# Mutating a nanobody against a DUF2577 domain-containing protein

The target is a DUF2577 domain-containing protein from Bacilli.

Target sequence: MDQYLTIEKFNKLLTKWNGKKVRVVKQEIDDCDELIIDLRAVTYESNPHRLDEYTPLHSLQLNGTGQVENSAQNMEQLPSSVYEIPLEDSSLYQFDGSRFSLTTDRGIYTIEVIE

Starting nanobody, numbered sequentially along the chain: EVQLVESGGGLVQPGGSLRLSCAASGFRSSNYSMSWVRQAPGKGLEWVATIGHIKGRTDYVDSVKGRFTISRDNAKKSLYLQMNSLRAEDTAVYYCAKIFSFLNEIAYRGQGTLVTVSS

This is the structural model for those sequences.
């Protein structure tokens, strides 16, 4: 059953995965980015008085250690500890019990727990 | 292990041409964009060009538009940069790279290949 969530409910549900490893995939027409995050915290930011246009008005922040898997199935750690998903007024939020999905004009983000 | 190995750098006169190559291996997904970035002596990294995987959309920094052409051969897992009408300001170490769009950060890059444009 597909139900769209508010960002507040989506964030509350996703926060239950703090302390777990998650796979995050961003799918675009001409690119696919994939990383694994040891998720420490999920925060939602609203920046209605931002000082520059590069700061999103709304964002979902995945705080944690990011890693990518190489061809030898070893993990390589990324330097950042915060992974920001810019949110748009038209963004759609779903959770089906095993997978979070964020549908944006820029692409589709999915988040799944890795066992 | 993701490996990116650049080649084709060298010394060339202003107005000359050079073709850079990059052999890529080890990516889990087949749908990945690739980029060239460069670092001039004493400067930071500068993005040069990006090419998408499926439709092959290209984009370039303004300073190289009309002179440089990025291309890829997906069957050979290779990325190329054709550089024409070279100028002294194009002197740099050139890296083939995968840039993470989440953070606009370089996720992988090779060791680089030096291009020197000098008379």
């Amino acid at each position: 059953m597909d139900q769209y969530l508010t960002i507040e409910k989506f964030n509350k549900l996703l926060t239950k995965w703090n302390g777990k490893k998650v796979r995050v995939v961003k799918q675009e027409i001409d690119d696919c980015d994939e990383l694994i995050i040891d998720l420490r915290a999920v925060t939602y930011e609203s920046n209605p008085h931002r000082l520059d246009e590069y700061t999103p008005l709304h964002s979902l922040q995945l705080n944690g250690t990011g890693q990518v898997e190489n061809s030898a199935q070893n993990m390589e750690q990324l330097p950042s500890s915060v992974y920001e998903i810019p949110l748009e007024d038209s963004s759609l939020y779903q959770f089906d019990g095993s997978r979070f999905s964020l549908t944006t004009d820029r692409g589709i983000y999915t988040i799944e727990v890795i066992e | 292990e993701v490996q990116l190995v650049e080649s084709g750098g060298g010394l060339v006169q202003p107005g000359g041409s050079l073709r850079l190559s990059c052999a890529a291996s080890g990516f889990r997904s087949s749908n990945y964009s690739m980029s060239w970035v460069r670092q001039a002596p004493g400067k930071g990294l500068e993005w040069v060009a990006t090419i998408g995987h499926i439709k092959g959309r290209t984009d370039y920094v303004d300073s190289v538009k009309g002179r440089f052409t990025i291309s890829r051969d997906n069957a050979k897992k290779s990325l190329y940069l054709q550089m024409n009408s070279l100028r002294a300001e194009d002197t740099a170490v050139y890296y083939c790279a995968k840039i993470f769009s989440f953070l606009n950060e370089i996720a992988y890059r090779g060791q680089g290949t030096l291009v020197t444009v000098s008379s």

All structures and binding effects here are computed predictions, not experimental findings.

## H53→G and K55→S

H53→G with K55→S is predicted to weaken binding relative to the starting design, our first reference. Both original residues hydrogen-bond to target D30 through their backbones. Such bonds need no particular side chain, but glycine may loosen the CDR2 loop presenting them. The mutant has no reliable pose in which to check this.

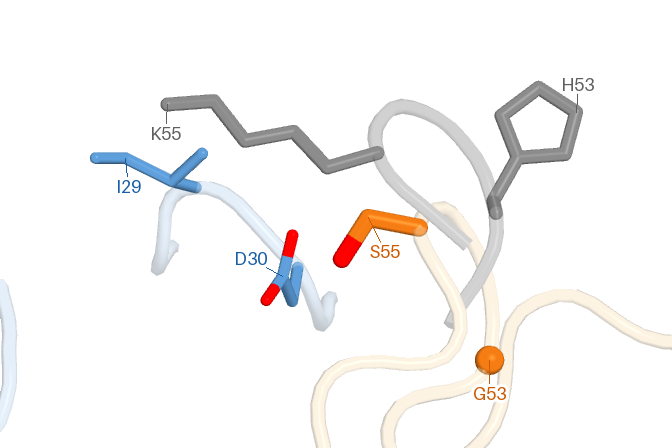
H53→G and K55→S near target I29 and D30, with old side chains gray, new ones orange and target residues blue. Only one of the repeated predictions is pictured each time, with dashes for its possible hydrogen bonds; the text follows the consensus of the predictions, so the two can differ.

## R57→N, E105→W and Y108→K

The mutant carrying R57→N, E105→W and Y108→K is expected to show weaker binding than the reference. Originally, the R57 backbone bonds to target D30, E105 grazes target P79 and S80, and Y108 rests against target V68. Replacing that ring with lysine may cost a hydrophobic contact, though the new arrangement is uncertain.

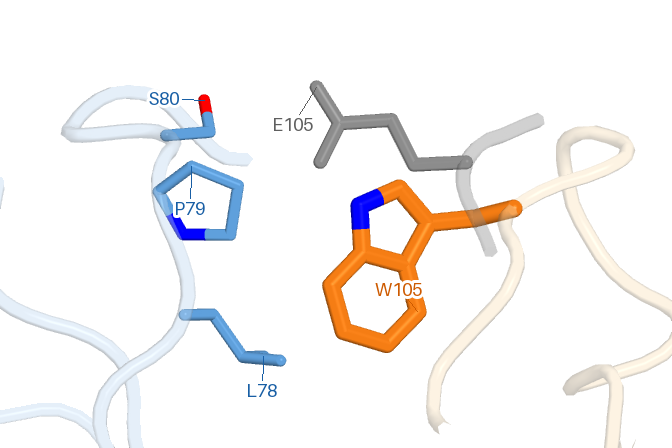
E105→W, overlaid on the reference pose, beside target L78, P79 and S80.

## G52→Y, I54→Y and A107→L

Given G52→Y, I54→Y and A107→L, the binder is predicted to bind better. Before, G52 only brushes target D30, and I54 bonds to it through the backbone. Now the pose shifts: Y52 lies against target E28 and R106 and hydrogen-bonds to the latter, while binder Y54 covers target E28 and T104 through I108.

Tyrosine offers a broad ring with a polar tip, which plausibly suits these charged loops. L107 makes no lasting contact, although an indirect effect is possible. This mutant becomes the reference.

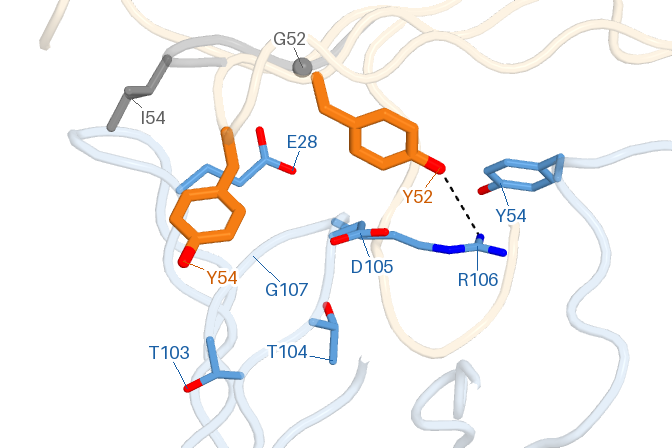
G52→Y and I54→Y near target E28, D105 and R106, with the old binder overlaid on the new pose.

## Y54→I and F102→W

The bottom line on Y54→I with F102→W is much poorer predicted binding. In the reference, F102 nestles among target V24, V25, K26, D33, L35, Y83 and Y109, and its backbone pairs with that of target E84. Tryptophan may be too large there, while isoleucine at 54 gives up the ring covering the target loop around R106. No dependable pose emerges.

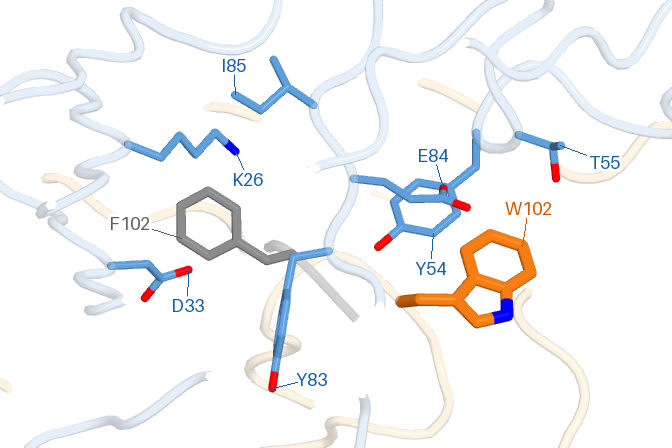
F102→W, overlaid on the reference pose, among target K26, D33, Y83 and E84.

## S101→Y and F102→V

With S101→Y and F102→V, modelled binding deteriorates sharply. The small S101 hydrogen-bonds to target K26 and D33, right beside the F102 pocket. The mutant cannot be placed confidently, but tyrosine could crowd that polar site and valine could leave the pocket underfilled.

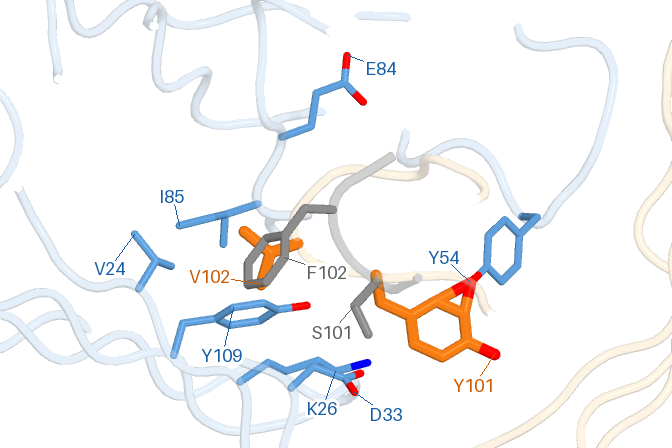
S101→Y and F102→V near target V24, K26, D33 and Y109.

## Y54→K and F100→Y

Y54→K with F100→Y is predicted to weaken binding greatly, leaving no clear pose. Lysine replaces the ring next to target R106 with a potentially repulsive positive charge. F100 touches target D33, L35 and V68, a partly hydrophobic patch where an added hydroxyl may be costly to bury.

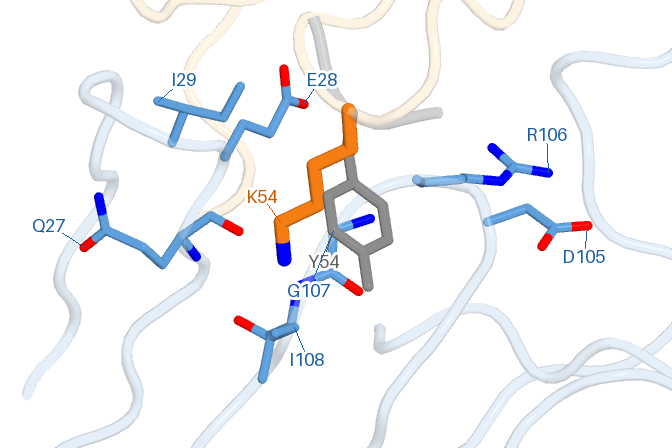
Y54→K, overlaid on the reference pose, near target E28, R106 and I108.

## S33→E and L103→T

The mutant with S33→E and L103→T is expected to show stronger binding than the reference. S33 hydrogen-bonds to target E28 and D31, whereas E33 forms a salt bridge with target K26, perhaps outweighing its closeness to the like-charged target E28. The smaller T103 keeps leucine's contact with target Y83 but lets go of target S80. Both mutations are carried forward.

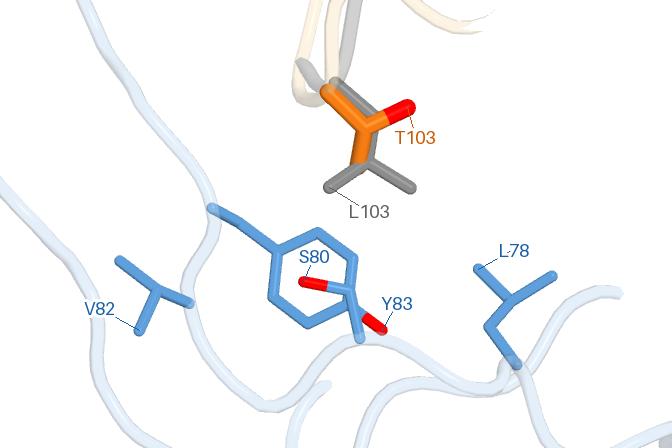
L103→T beside target S80, V82 and Y83.

## F100→L and S101→G

If the binder receives F100→L and S101→G, it is predicted to bind far worse. Leucine offers target D33 and L35 less surface than the phenyl ring, and glycine lacks the hydroxyl that bonds to target K26 and D33. Either loss could unseat CDR3, but the mutant's placement is unresolved.

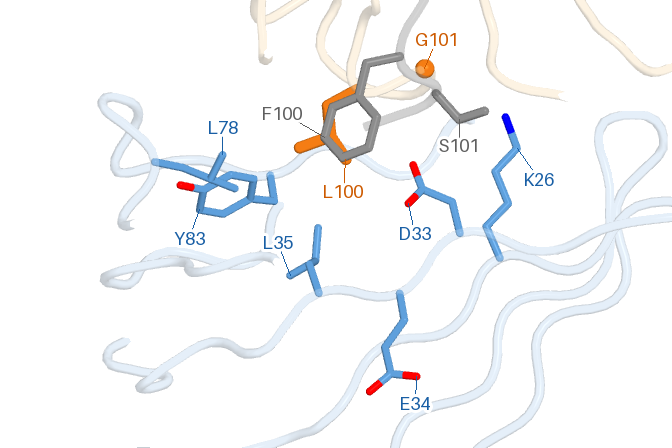
F100→L and S101→G near target K26, D33 and L35.

## E33→R and Y52→W

For E33→R with Y52→W, the computed verdict is poorer binding. In a shifted pose, R33 trades the salt bridge with target K26 for one with target D52 and also meets target Y54 and T55. W52 leans on target Y54, abandoning tyrosine's hydrogen bond to target R106. The new contacts apparently do not repay those lost.

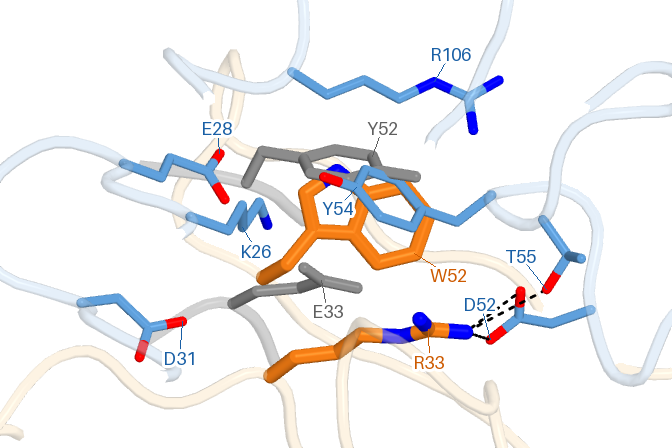
E33→R and Y52→W amid target K26, D52, Y54 and R106.

## H53→F and S101→H

With H53→F and S101→H, predicted binding declines relative to the reference. F53 still touches target I29 but loses the backbone hydrogen bond to target E28. H101 keeps its backbone bond to target D33 and gains a bond to target Y109, but lacks serine's side-chain bonds to target K26 and D33, which may matter more.

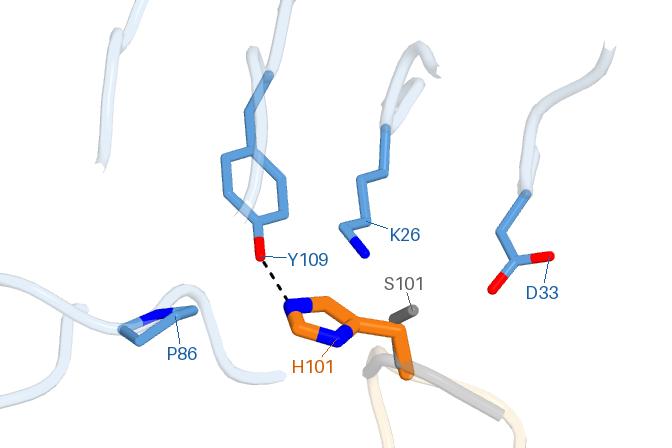
S101→H among target K26, D33, P86 and Y109.

## Y52→R and H53→G

Y52→R with H53→G is expected to weaken binding. R52 loses the hydrogen bond to target R106 and brings positive charge close to both that residue and target K26, suggesting repulsion. G53 retains the backbone bond to target E28 but has no side chain to lay against target E28 and I29.

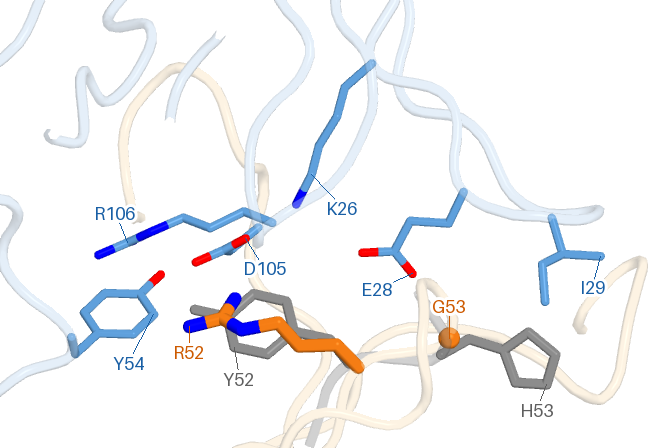
Y52→R and H53→G near target K26, E28, I29 and R106.

## K55→E and F102→V

The mutant with K55→E and F102→V is predicted to show much weaker binding. In the reference, K55 forms a salt bridge with target D105, which glutamate would tend to repel. Valine again removes the ring from the F102 pocket. Without a trustworthy pose or single mutants, the two effects cannot be separated.

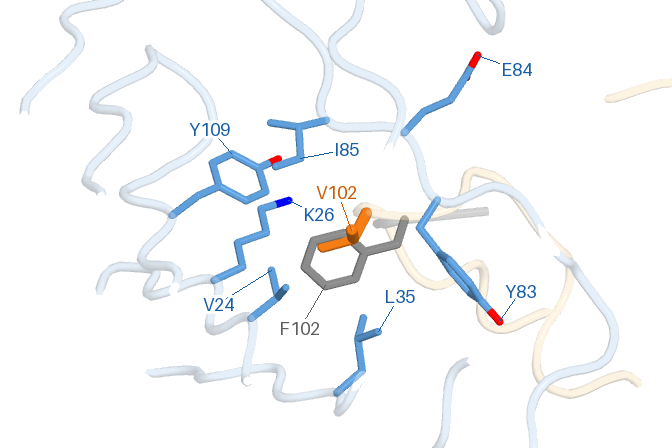
F102→V among target V24, L35, Y83 and Y109.

## Y52→G and Y54→N

Given Y52→G and Y54→N, the binder is expected to bind far worse, and it finds no convincing pose. Both original rings contact target R106, and binder Y54 also reaches target E28, G107 and I108. Glycine and asparagine are probably too small to cover this surface.

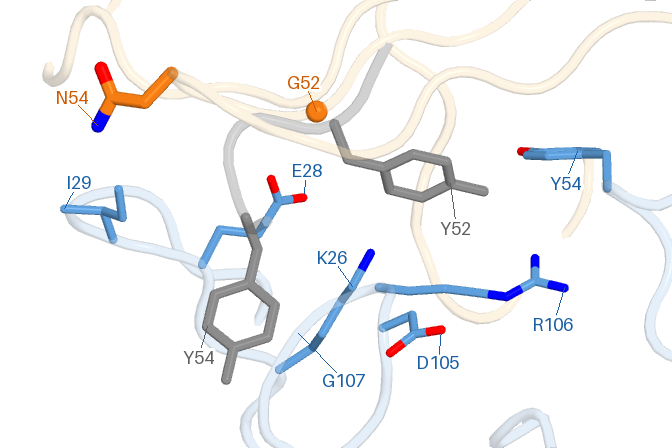
Y52→G and Y54→N, overlaid on the reference pose, near target E28, R106 and G107.

## E33→Y and K98→T

The upshot of E33→Y with K98→T is much poorer predicted binding. Neutral side chains cannot keep the salt bridges from binder E33 to target K26 and from binder K98 to target D33. Lost charge pairing is a reasonable explanation, though the mutant's own contacts are uncertain.

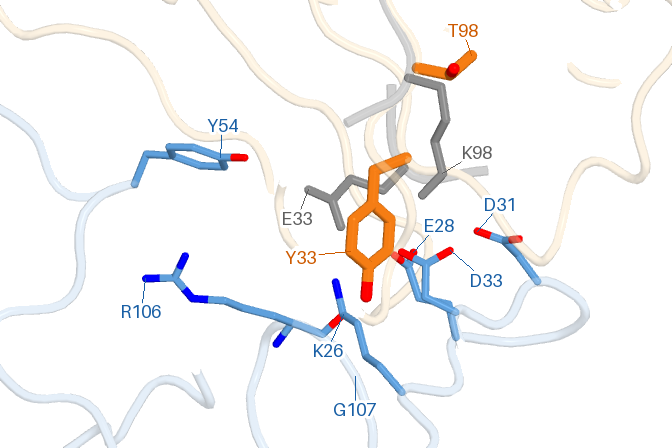
E33→Y and K98→T, overlaid on the reference pose, near target K26, E28 and D33.

## Y32→N and K98→R

With Y32→N and K98→R, modelled binding improves greatly. N32 keeps tyrosine's contact with target D31 and adds target E28. R98 preserves the salt bridge with target D33, perhaps with better geometry from its broad guanidinium group.

Nearby, binder E33 gains hydrogen bonds to target E28 and Y54, and binder Y52 now touches target E28. The whole patch may therefore fit more closely, though neither mutation can be credited alone. This mutant becomes the reference.

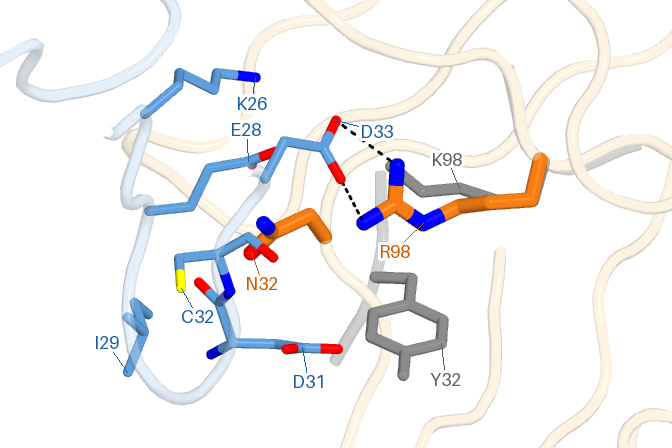
Y32→N and K98→R near target E28, D31 and D33.

## Y52→G and R98→K

Y52→G with R98→K is predicted to weaken binding severely. Y52 contacts target E28, Y54 and R106, whereas glycine makes no stable contact, and neighboring binder E33 and H53 lose hydrogen bonds. K98 still pairs with target D33, so the contacts point toward the missing ring without excluding a cost from lysine.

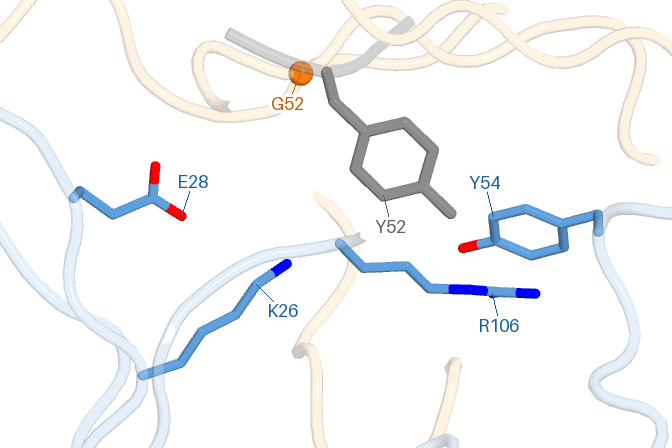
Y52→G near target K26, E28, Y54 and R106.

## E33→D and F102→I

The mutant with E33→D and F102→I is expected to show far weaker binding than the reference. Aspartate keeps the charge but may fall short of target K26 and Y54. Isoleucine stays hydrophobic but cannot mimic a flat ring among target V24, L35 and Y83. No firm pose is available to test either idea.

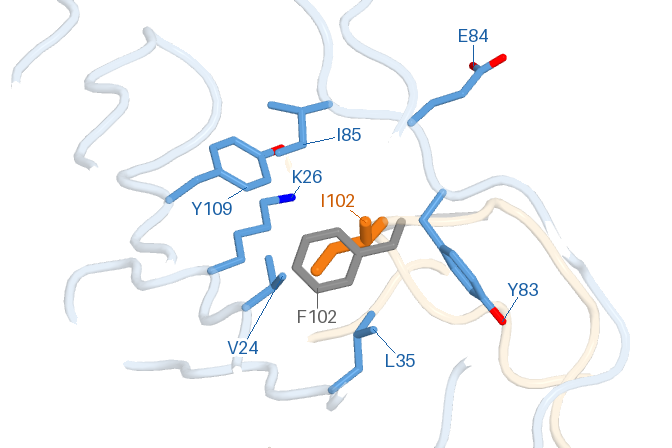
F102→I among target V24, L35, Y83 and Y109.

## The resulting design

The best design carries Y32→N, S33→E, G52→Y, I54→Y, K98→R, L103→T and A107→L. It is predicted to bind far better than the start, with moderate confidence in the modelled interface.

Final sequence: EVQLVESGGGLVQPGGSLRLSCAASGFRSSNNEMSWVRQAPGKGLEWVATIYHYKGRTDYVDSVKGRFTISRDNAKKSLYLQMNSLRAEDTAVYYCARIFSFTNEILYRGQGTLVTVSS

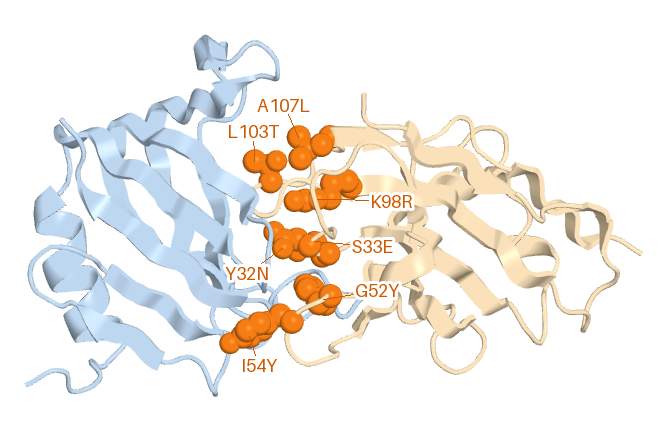
The final complex, with the target pale blue, the binder pale orange and side chains that differ from the start as orange spheres.

## What this target wants from a binder

Because every mutant combines mutations, preferences at single positions are inferences.

In CDR3, the predictions favor phenylalanine at 102, in the pocket lined by target V24, L35, Y83 and Y109. Every mutant with tryptophan, valine or isoleucine there fares much worse. Alongside it, they favor arginine at 98 to pair with target D33, phenylalanine at 100 against target L35, and a small hydrogen-bonding serine at 101.

In CDR1 and CDR2, they favor asparagine at 32, glutamate at 33 to reach target K26, and tyrosines at 52 and 54 against target E28 and R106. Binder H53 against target I29 and binder K55 paired with target D105 appear worth keeping. Binder W47 and Y60 through D62 also meet the target's L51 to Y54 loop, but remain untested.

The predictions argue against positive charge at binder positions 33, 52 and 54, negative charge at 55, and glycine at 52, 53 or 101. Even conservative swaps call for caution, since reach and shape seem to matter along with chemical class.